The target is a DinB-like domain-containing protein from Actinomycetes, possibly a single domain of it, with the sequence: MASHDPVTSDLLQTFEEVRSRTFARLEGLTDAEYQWQPVADCMTVRPTEDGVFRADARLPDSGASGRSSGSTSPTPVTTIAWRMWHIGSDCLRDYLGFFDKVPDLGDRYAWPGTADLGILAMEEDWARFATRVEALGDARLLAPMGEHAEAQGYAEASYLALVLHALDEVAHHGGEIGLMRDLYLRQGGRA

The starting design is a 65-residue minibinder with the sequence: SGEKRARLKAILPLEFEVVTLNNEIAKLRQEIKENGGKYAPELEKMIKILQEIIEILDEMIEALK

Backbone model:
Amino acid sequence: MASHDPVTSDLLQTFEEVRSRTFARLEGLTDAEYQWQPVADCMTVRPTEDGVFRADARLPDSGASGRSSGSTSPTPVTTIAWRMWHIGSDCLRDYLGFFDKVPDLGDRYAWPGTADLGILAMEEDWARFATRVEALGDARLLAPMGEHAEAQGYAEASYLALVLHALDEVAHHGGEIGLMRDLYLRQGGRA
Amino acid sequence: SGEKRARLKAILPLEFEVVTLNNEIAKLRQEIKENGGKYAPELEKMIKILQEIIEILDEMIEALK
Repeated sequence: MASHDPVTSDLLQTFEEVRSRTFARLEGLTDAEYQWQPVADCMTVRPTEDGVFRADARLPDSGASGRSSGSTSPTPVTTIAWRMWHIGSDCLRDYLGFFDKVPDLGDRYAWPGTADLGILAMEEDWARFATRVEALGDARLLAPMGEHAEAQGYAEASYLALVLHALDEVAHHGGEIGLMRDLYLRQGGRA
Repeated sequence: SGEKRARLKAILPLEFEVVTLNNEIAKLRQEIKENGGKYAPELEKMIKILQEIIEILDEMIEALK
């Protein structure tokens, strides 16, 4: 049935299609697959000194801090665990900060070290974001984000732009996860 | 299974609480360092209490697995 908010409805439908496809590709994910490093020096979710699992932080692009970018080293490969953190906490949860009345989001880098908990954490981040989008409706969706995005320089960007960016991120990285699982299975599950 | 999923839903918030408490401990240790050890006995007592709570949370998580 067509909703009163057709743009919001279409975005949520596409979000659900991406979600369904992505989580279908995660069915049966093992801890070995979750942490698989196909090459040396992958970014992953690993315990830090306090034993808490955290996603490895990316270094700033473009040589921040004055260190030359004369290195030709490629961007590090990331694991399925890291990509799930990136979709869940780094994108969908972080983007909740652009909405009204957002509770404390906690440690952005904390992420489960096991596949089953990682799937649950990503499910919860996805659901929270989708709920906030649904609550906007078309009028707010098409309006500028305003003061909630001012510190980041996006006050003039619409909530539609935010949601489209989120959709781009989840579809892009969801596809990468599927490919990583295909590669893992073809390698005979060897790390 | 439904039972496994229910256990995971109970575990996840406990793991995030452990993260929160470890971050609080890190802040207290930084405060001791920044103050040259001033107030260290009081802050060390607070750290010990937080560590004991983390031990309880870890035991709860293990029991739920």

The site on the target combines helical residues (Arg93, Asp116, Leu117, Leu120, Ala121, Glu123, Glu124), a strand (Val52, Phe53, Arg54) and loops (Asp50, Leu105 to Asp107, Ala110 to Pro112). The binder meets it with its first helix, where all the mutations below lie. At one end, binder Lys4 and Arg5 form salt bridges with target Asp116 and Glu123, while Leu8, Lys9, Ile11 and Leu12 cover the patch around target Leu117 and Leu120. Further along, binder Phe16, Val19, Asn22 and Asn23 meet the loops and strand.

All structures and binding outcomes here come from a structure prediction model, and none has been measured experimentally. Each trial is compared with the baseline, the best design up to that point.

## Trial 1: Glu15Phe

Binder Glu15 only grazes target Pro112 and Leu117. Mutated to phenylalanine, the design outperforms the starting one in silico, and Phe15 is carried forward. The ring packs against target Trp111 and Pro112, while binder Phe16 shifts from target Ala110 to Arg93. An aromatic side chain probably suits this nonpolar surface better than a carboxylate, which is costly to bury.

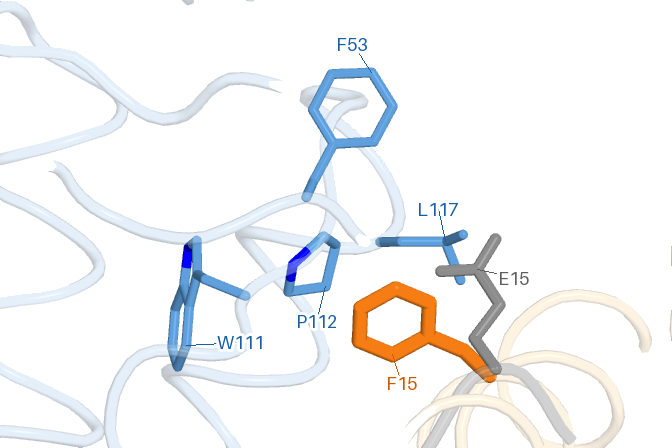
Glu15Phe beside target Phe53, Trp111, Pro112 and Leu117, with the old side chain gray, the new one orange and the target's residues blue. Dashes in these pictures mark polar contacts in a single prediction; the discussion ignores those that don't recur across predictions.

## Trial 2: Lys4Glu, Leu8Phe and Leu12His

These mutations replace the Lys4 salt bridge to target Asp116, Leu8 against Asp116 and Leu117, and Leu12 against Leu117, Leu120 and Ala121. The predicted effect is strongly negative, and the model cannot place the binder reliably. Charge repulsion, extra bulk and added polarity could each contribute, but this trial cannot separate them.

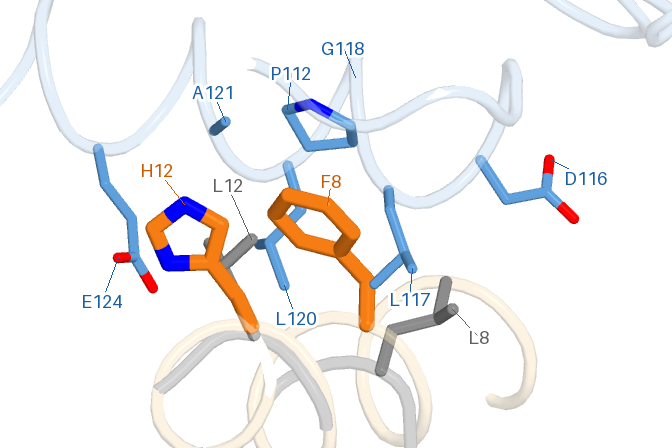
Leu12His and Leu8Phe, laid onto the baseline's pose, near target Asp116, Leu117, Leu120 and Ala121.

## Trial 3: Thr20Pro

Binder Thr20 has no consistent contact with the target. With proline there, the design is far less likely to bind, by the model, and its pose is uncertain. Proline lacks the amide hydrogen used in helical hydrogen bonding, so in this sequence it may distort the binding helix.

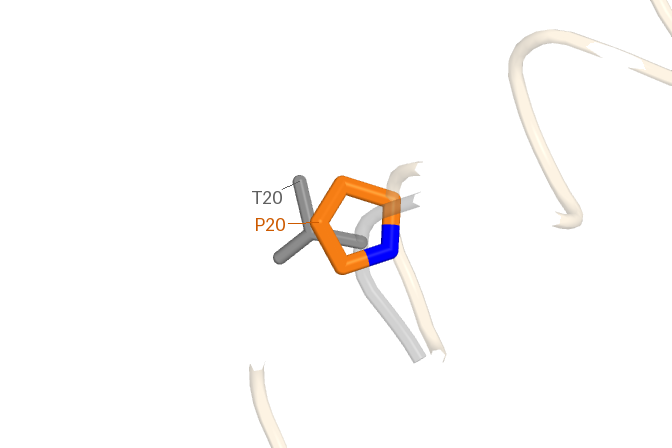
Thr20Pro, with no target residue close enough to be drawn.

## Trial 4: Phe16Ile

Binder Phe16 lies against target Arg93. The isoleucine variant underperforms by a wide margin in silico and yields no dependable pose. A shorter, branched side chain presumably cannot replace the flat face that a ring offers to arginine.

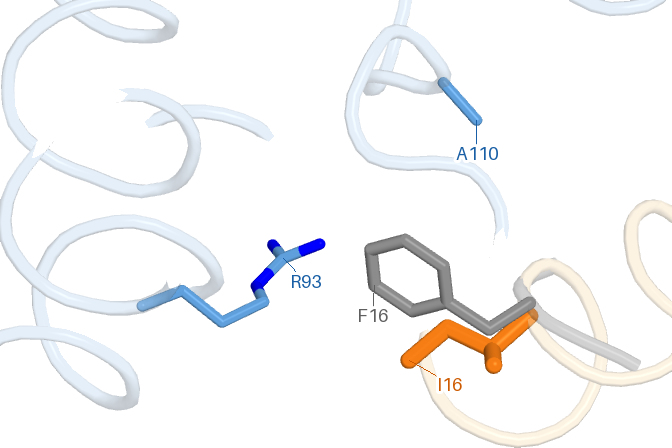
Phe16Ile, laid onto the baseline's pose, with target Arg93 and Ala110.

## Trial 5: Asn23Asp

In the current baseline, binder Asn23 merely brushes target Arg54 and Asp107. Changing it to aspartate has an essentially neutral predicted effect, and the baseline stands. Asp23 makes no lasting contact, so apparently little is lost or gained.

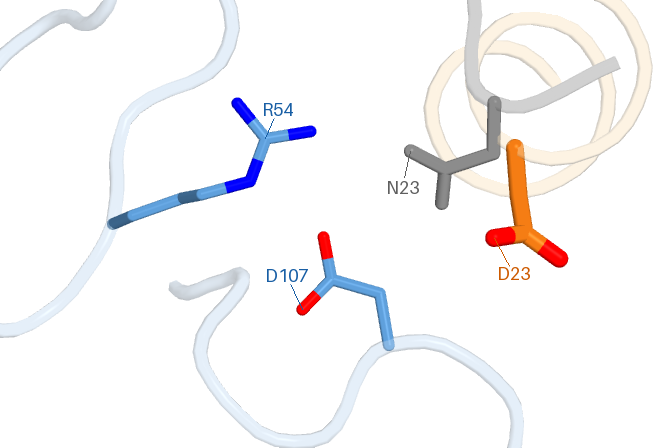
Asn23Asp with target Arg54 and Asp107.

## Trial 6: Asn22Leu

Binder Asn22 rests on target Asp50 and Val52. Leucine in its place makes the design less likely to bind, by the model. Leu22 hardly reaches either residue, which suggests that the polar amide is a better fit beside the charged Asp50.

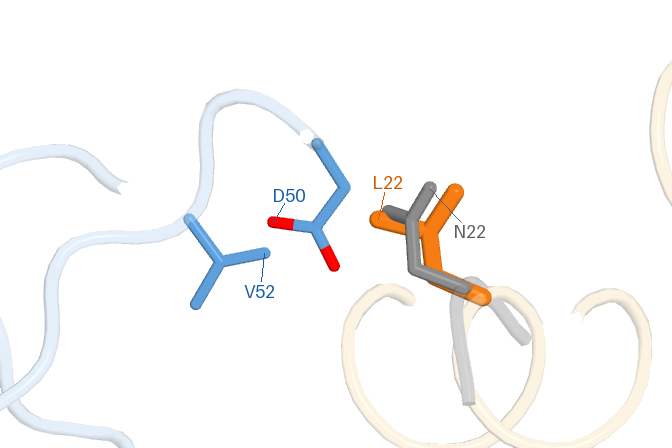
Asn22Leu with target Asp50 and Val52.

## Trial 7: Phe16Tyr

This mutation adds a hydroxyl to the ring that contacts target Arg93. The variant far outperforms the baseline in silico and replaces it, now carrying Phe15 and Tyr16. Tyrosine keeps the packing against Arg93 and also hydrogen bonds to it, the likely source of the gain.

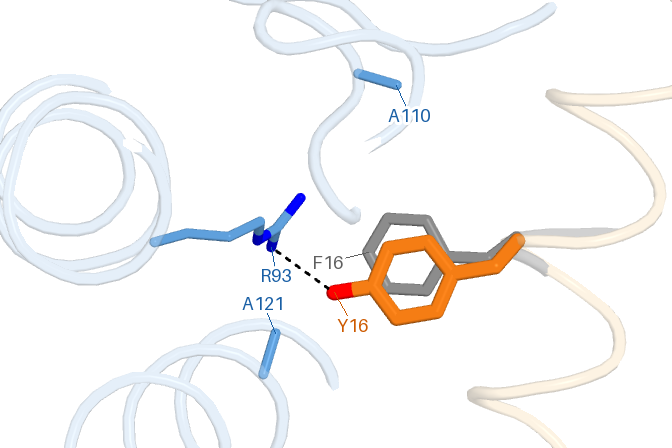
Phe16Tyr with target Arg93, Ala110 and Ala121.

## Trial 8: Thr20Pro with Tyr16 present

Thr20, still without a regular partner on the target, is again mutated to proline. The predicted effect is sharply negative. Pro20 makes no stable contact itself, while binder Val19 loses target Val52 and binder Asn23 loses its hydrogen bond to Asp107. Losses on both sides of the proline are consistent with a locally disturbed helix.

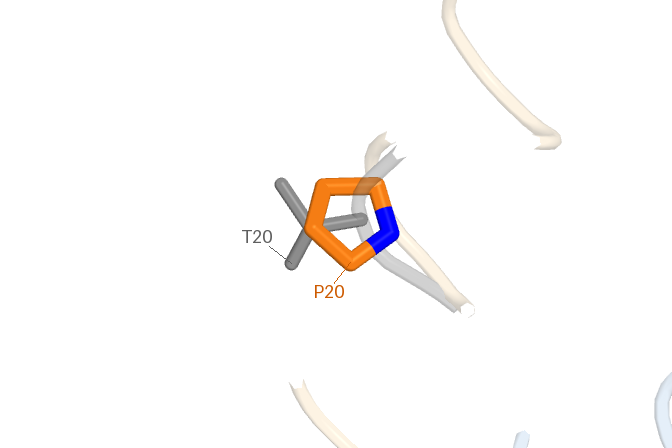
Thr20Pro, with no target residue within drawing distance.

## Trial 9: Leu8Lys

Binder Leu8 sits against target Asp116 and Leu117. By the model, the lysine variant is much less likely to bind. Lys8 forms a salt bridge with Asp116 but leaves Leu117, and binder Lys4 loses its own bridge to Asp116. Binder Leu12 and Phe15 also lose target Leu117 and Ala110, respectively. The mutation seems to trade one salt bridge for another while giving up hydrophobic packing.

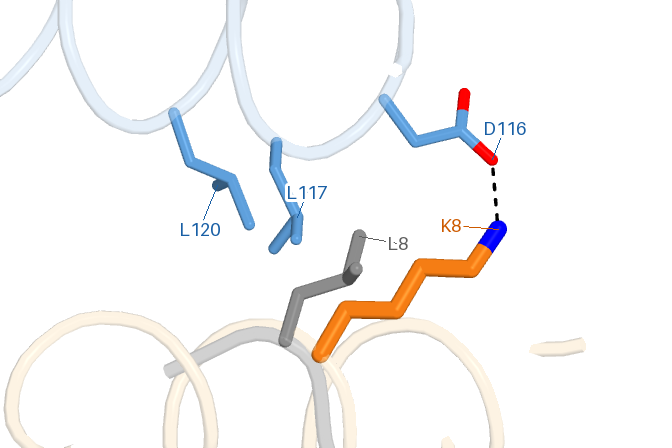
Leu8Lys with target Asp116, Leu117 and Leu120.

## Trial 10: Thr20Pro, Asn22Val and Asn23Asp

In the baseline, Thr20 has no fixed partner, Asn22 contacts target Asp50 and Val52, and Asn23 hydrogen bonds to target Arg54 and Asp107. Mutating all three gives a design that underperforms heavily in silico, with no trustworthy pose. Proline alone was already costly in this background, so the shares of the other mutations are unknown.

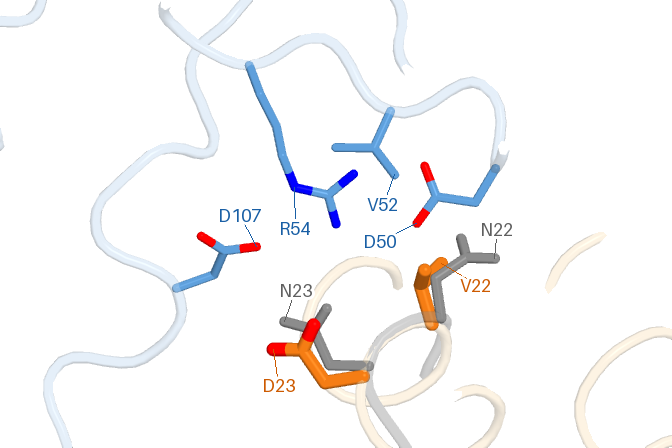
Asn23Asp and Asn22Val, laid onto the baseline's pose, with target Asp50, Val52, Arg54 and Asp107.

## Trial 11: Leu8Phe

Leu8, which contacts target Asp116 and Leu117, here becomes phenylalanine with no accompanying change. The predicted effect is large and negative. Phe8 touches the same residues, but binder Leu12 loses target Leu117 and binder Phe15 loses Ala110. The bulkier ring may prevent the rest of the helix from seating closely.

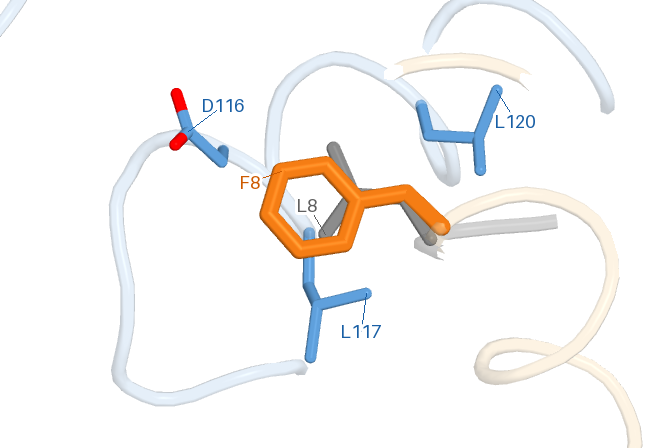
Leu8Phe with target Asp116, Leu117 and Leu120.

## Trial 12: Pro13Ala, Thr20Pro and Asn23Asp

Neither Pro13 nor Thr20 touches the target consistently, whereas Asn23 hydrogen bonds to target Arg54 and Asp107. The combination is more likely to bind, by the model, and all three mutations join the baseline.

Ala13 remains out of contact, but Pro20 now packs against target Gly106. Asp23 lies against target Asp107 and hydrogen bonds to its backbone, despite their like charges. Binder Phe15 gains target Val52, Tyr16 gains Leu105 and Val19 gains Gly106, while Leu12 loses Leu117 and Val19 loses Val52. Removing the proline at position 13 may let the helix accommodate one at 20 and settle against the loop. Pro13Ala is not tested alone, however, so the gain belongs to the combination.

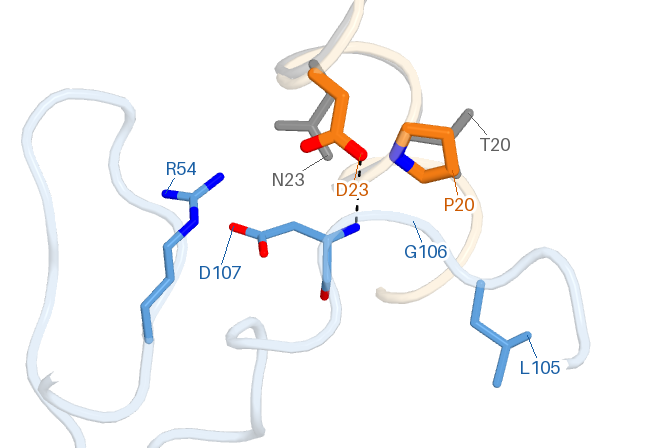
Asn23Asp and Thr20Pro with target Arg54, Leu105, Gly106 and Asp107.

## Trial 13: Leu8Ser

Leu8 still covers target Asp116 and Leu117 in the new baseline. With serine substituted, the design underperforms in silico. Ser8 only skims target Leu117 and Leu120, and is probably too small and polar to fill the space. Together with the lysine and phenylalanine results, this points to a need for a medium-sized hydrophobic side chain.

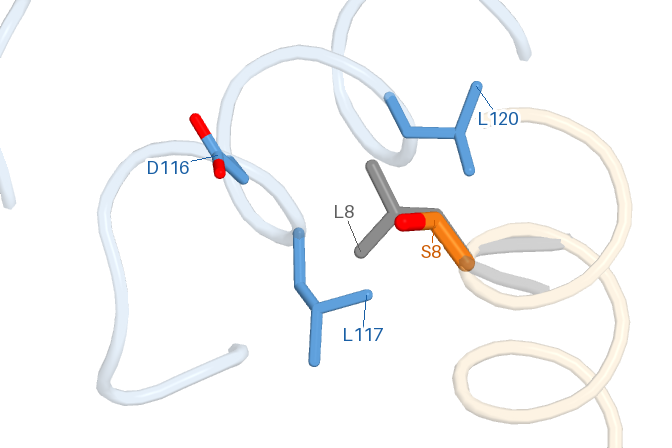
Leu8Ser with target Asp116, Leu117 and Leu120.

## Trial 14: Arg5Lys, Leu8Tyr and Tyr16Ala

Binder Arg5 pairs with target Glu123, Leu8 contacts Asp116 and Leu117, and Tyr16 packs against Arg93 and Leu105 while hydrogen bonding to Arg93. Replacing them together has a strongly negative predicted effect and leaves the binder's position unresolved. Earlier trials make the bulk at position 8 and the missing ring at 16 plausible causes, though neither mutation is isolated, and the effect of Arg5Lys is unknown.

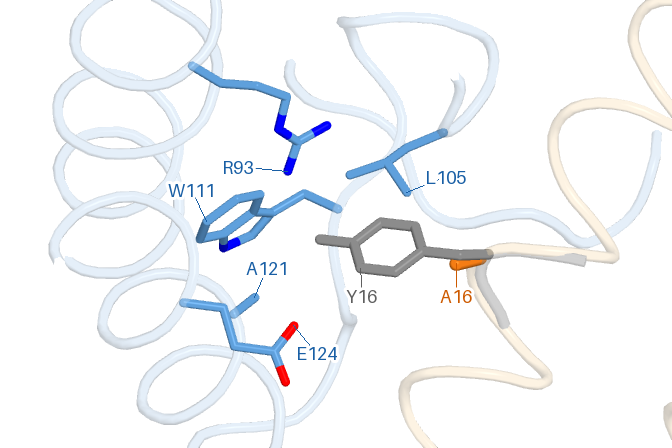
Tyr16Ala, laid onto the baseline's pose, with target Arg93, Leu105, Trp111, Ala121 and Glu124.

## Trial 15: Phe15Ala

Binder Phe15 contacts target Val52, Ala110, Trp111 and Pro112. Cutting it back to alanine makes binding far less likely, by the model, and no reliable pose emerges. A methyl group presumably cannot span the surface between the target's strand and loop as the ring does.

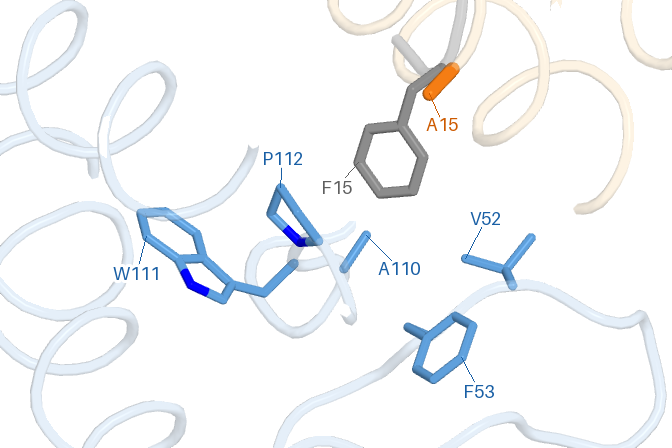
Phe15Ala with target Val52, Phe53, Ala110, Trp111 and Pro112.

## What the predictions favor

The best design comes from trial 12 and carries Pro13Ala, Glu15Phe, Phe16Tyr, Thr20Pro and Asn23Asp. It far outperforms the starting design in silico, and its interface is predicted with confidence. Its sequence is: SGEKRARLKAILALFYEVVPLNDEIAKLRQEIKENGGKYAPELEKMIKILQEIIEILDEMIEALK

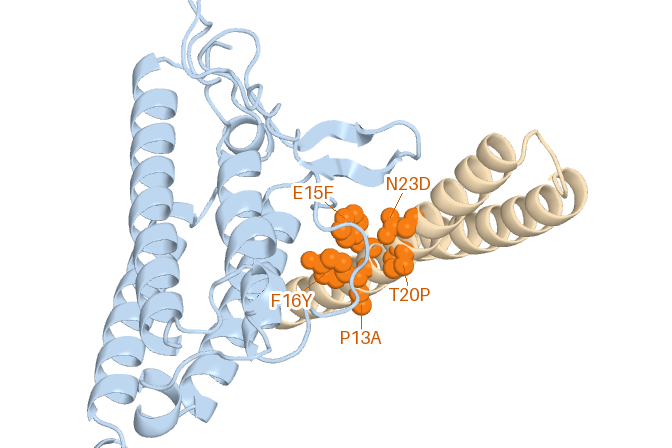
The whole final complex, with the target pale blue, the binder pale orange and the side chains that differ from the start as orange spheres.

Against this target, the predictions favor a helix with adjacent aromatic anchors: phenylalanine at binder position 15 against target Trp111 and Pro112, and tyrosine at 16 to pack against and hydrogen bond to Arg93. Leucine is preferred at 8, beside target Leu117, and asparagine over leucine at 22, beside Asp50. Binder Lys4 and Arg5 face the target's acidic residues, and Lys9, Ile11, Leu12 and Val19 complete the packing, although none of these is tested alone.

The changes to avoid are loss of the ring at 15 or 16, and a charged, bulky or small polar residue at 8. Proline at 20 is favored only together with Ala13 and Asp23, where it meets target Gly106, and is strongly disfavored in every tested design that retains Pro13.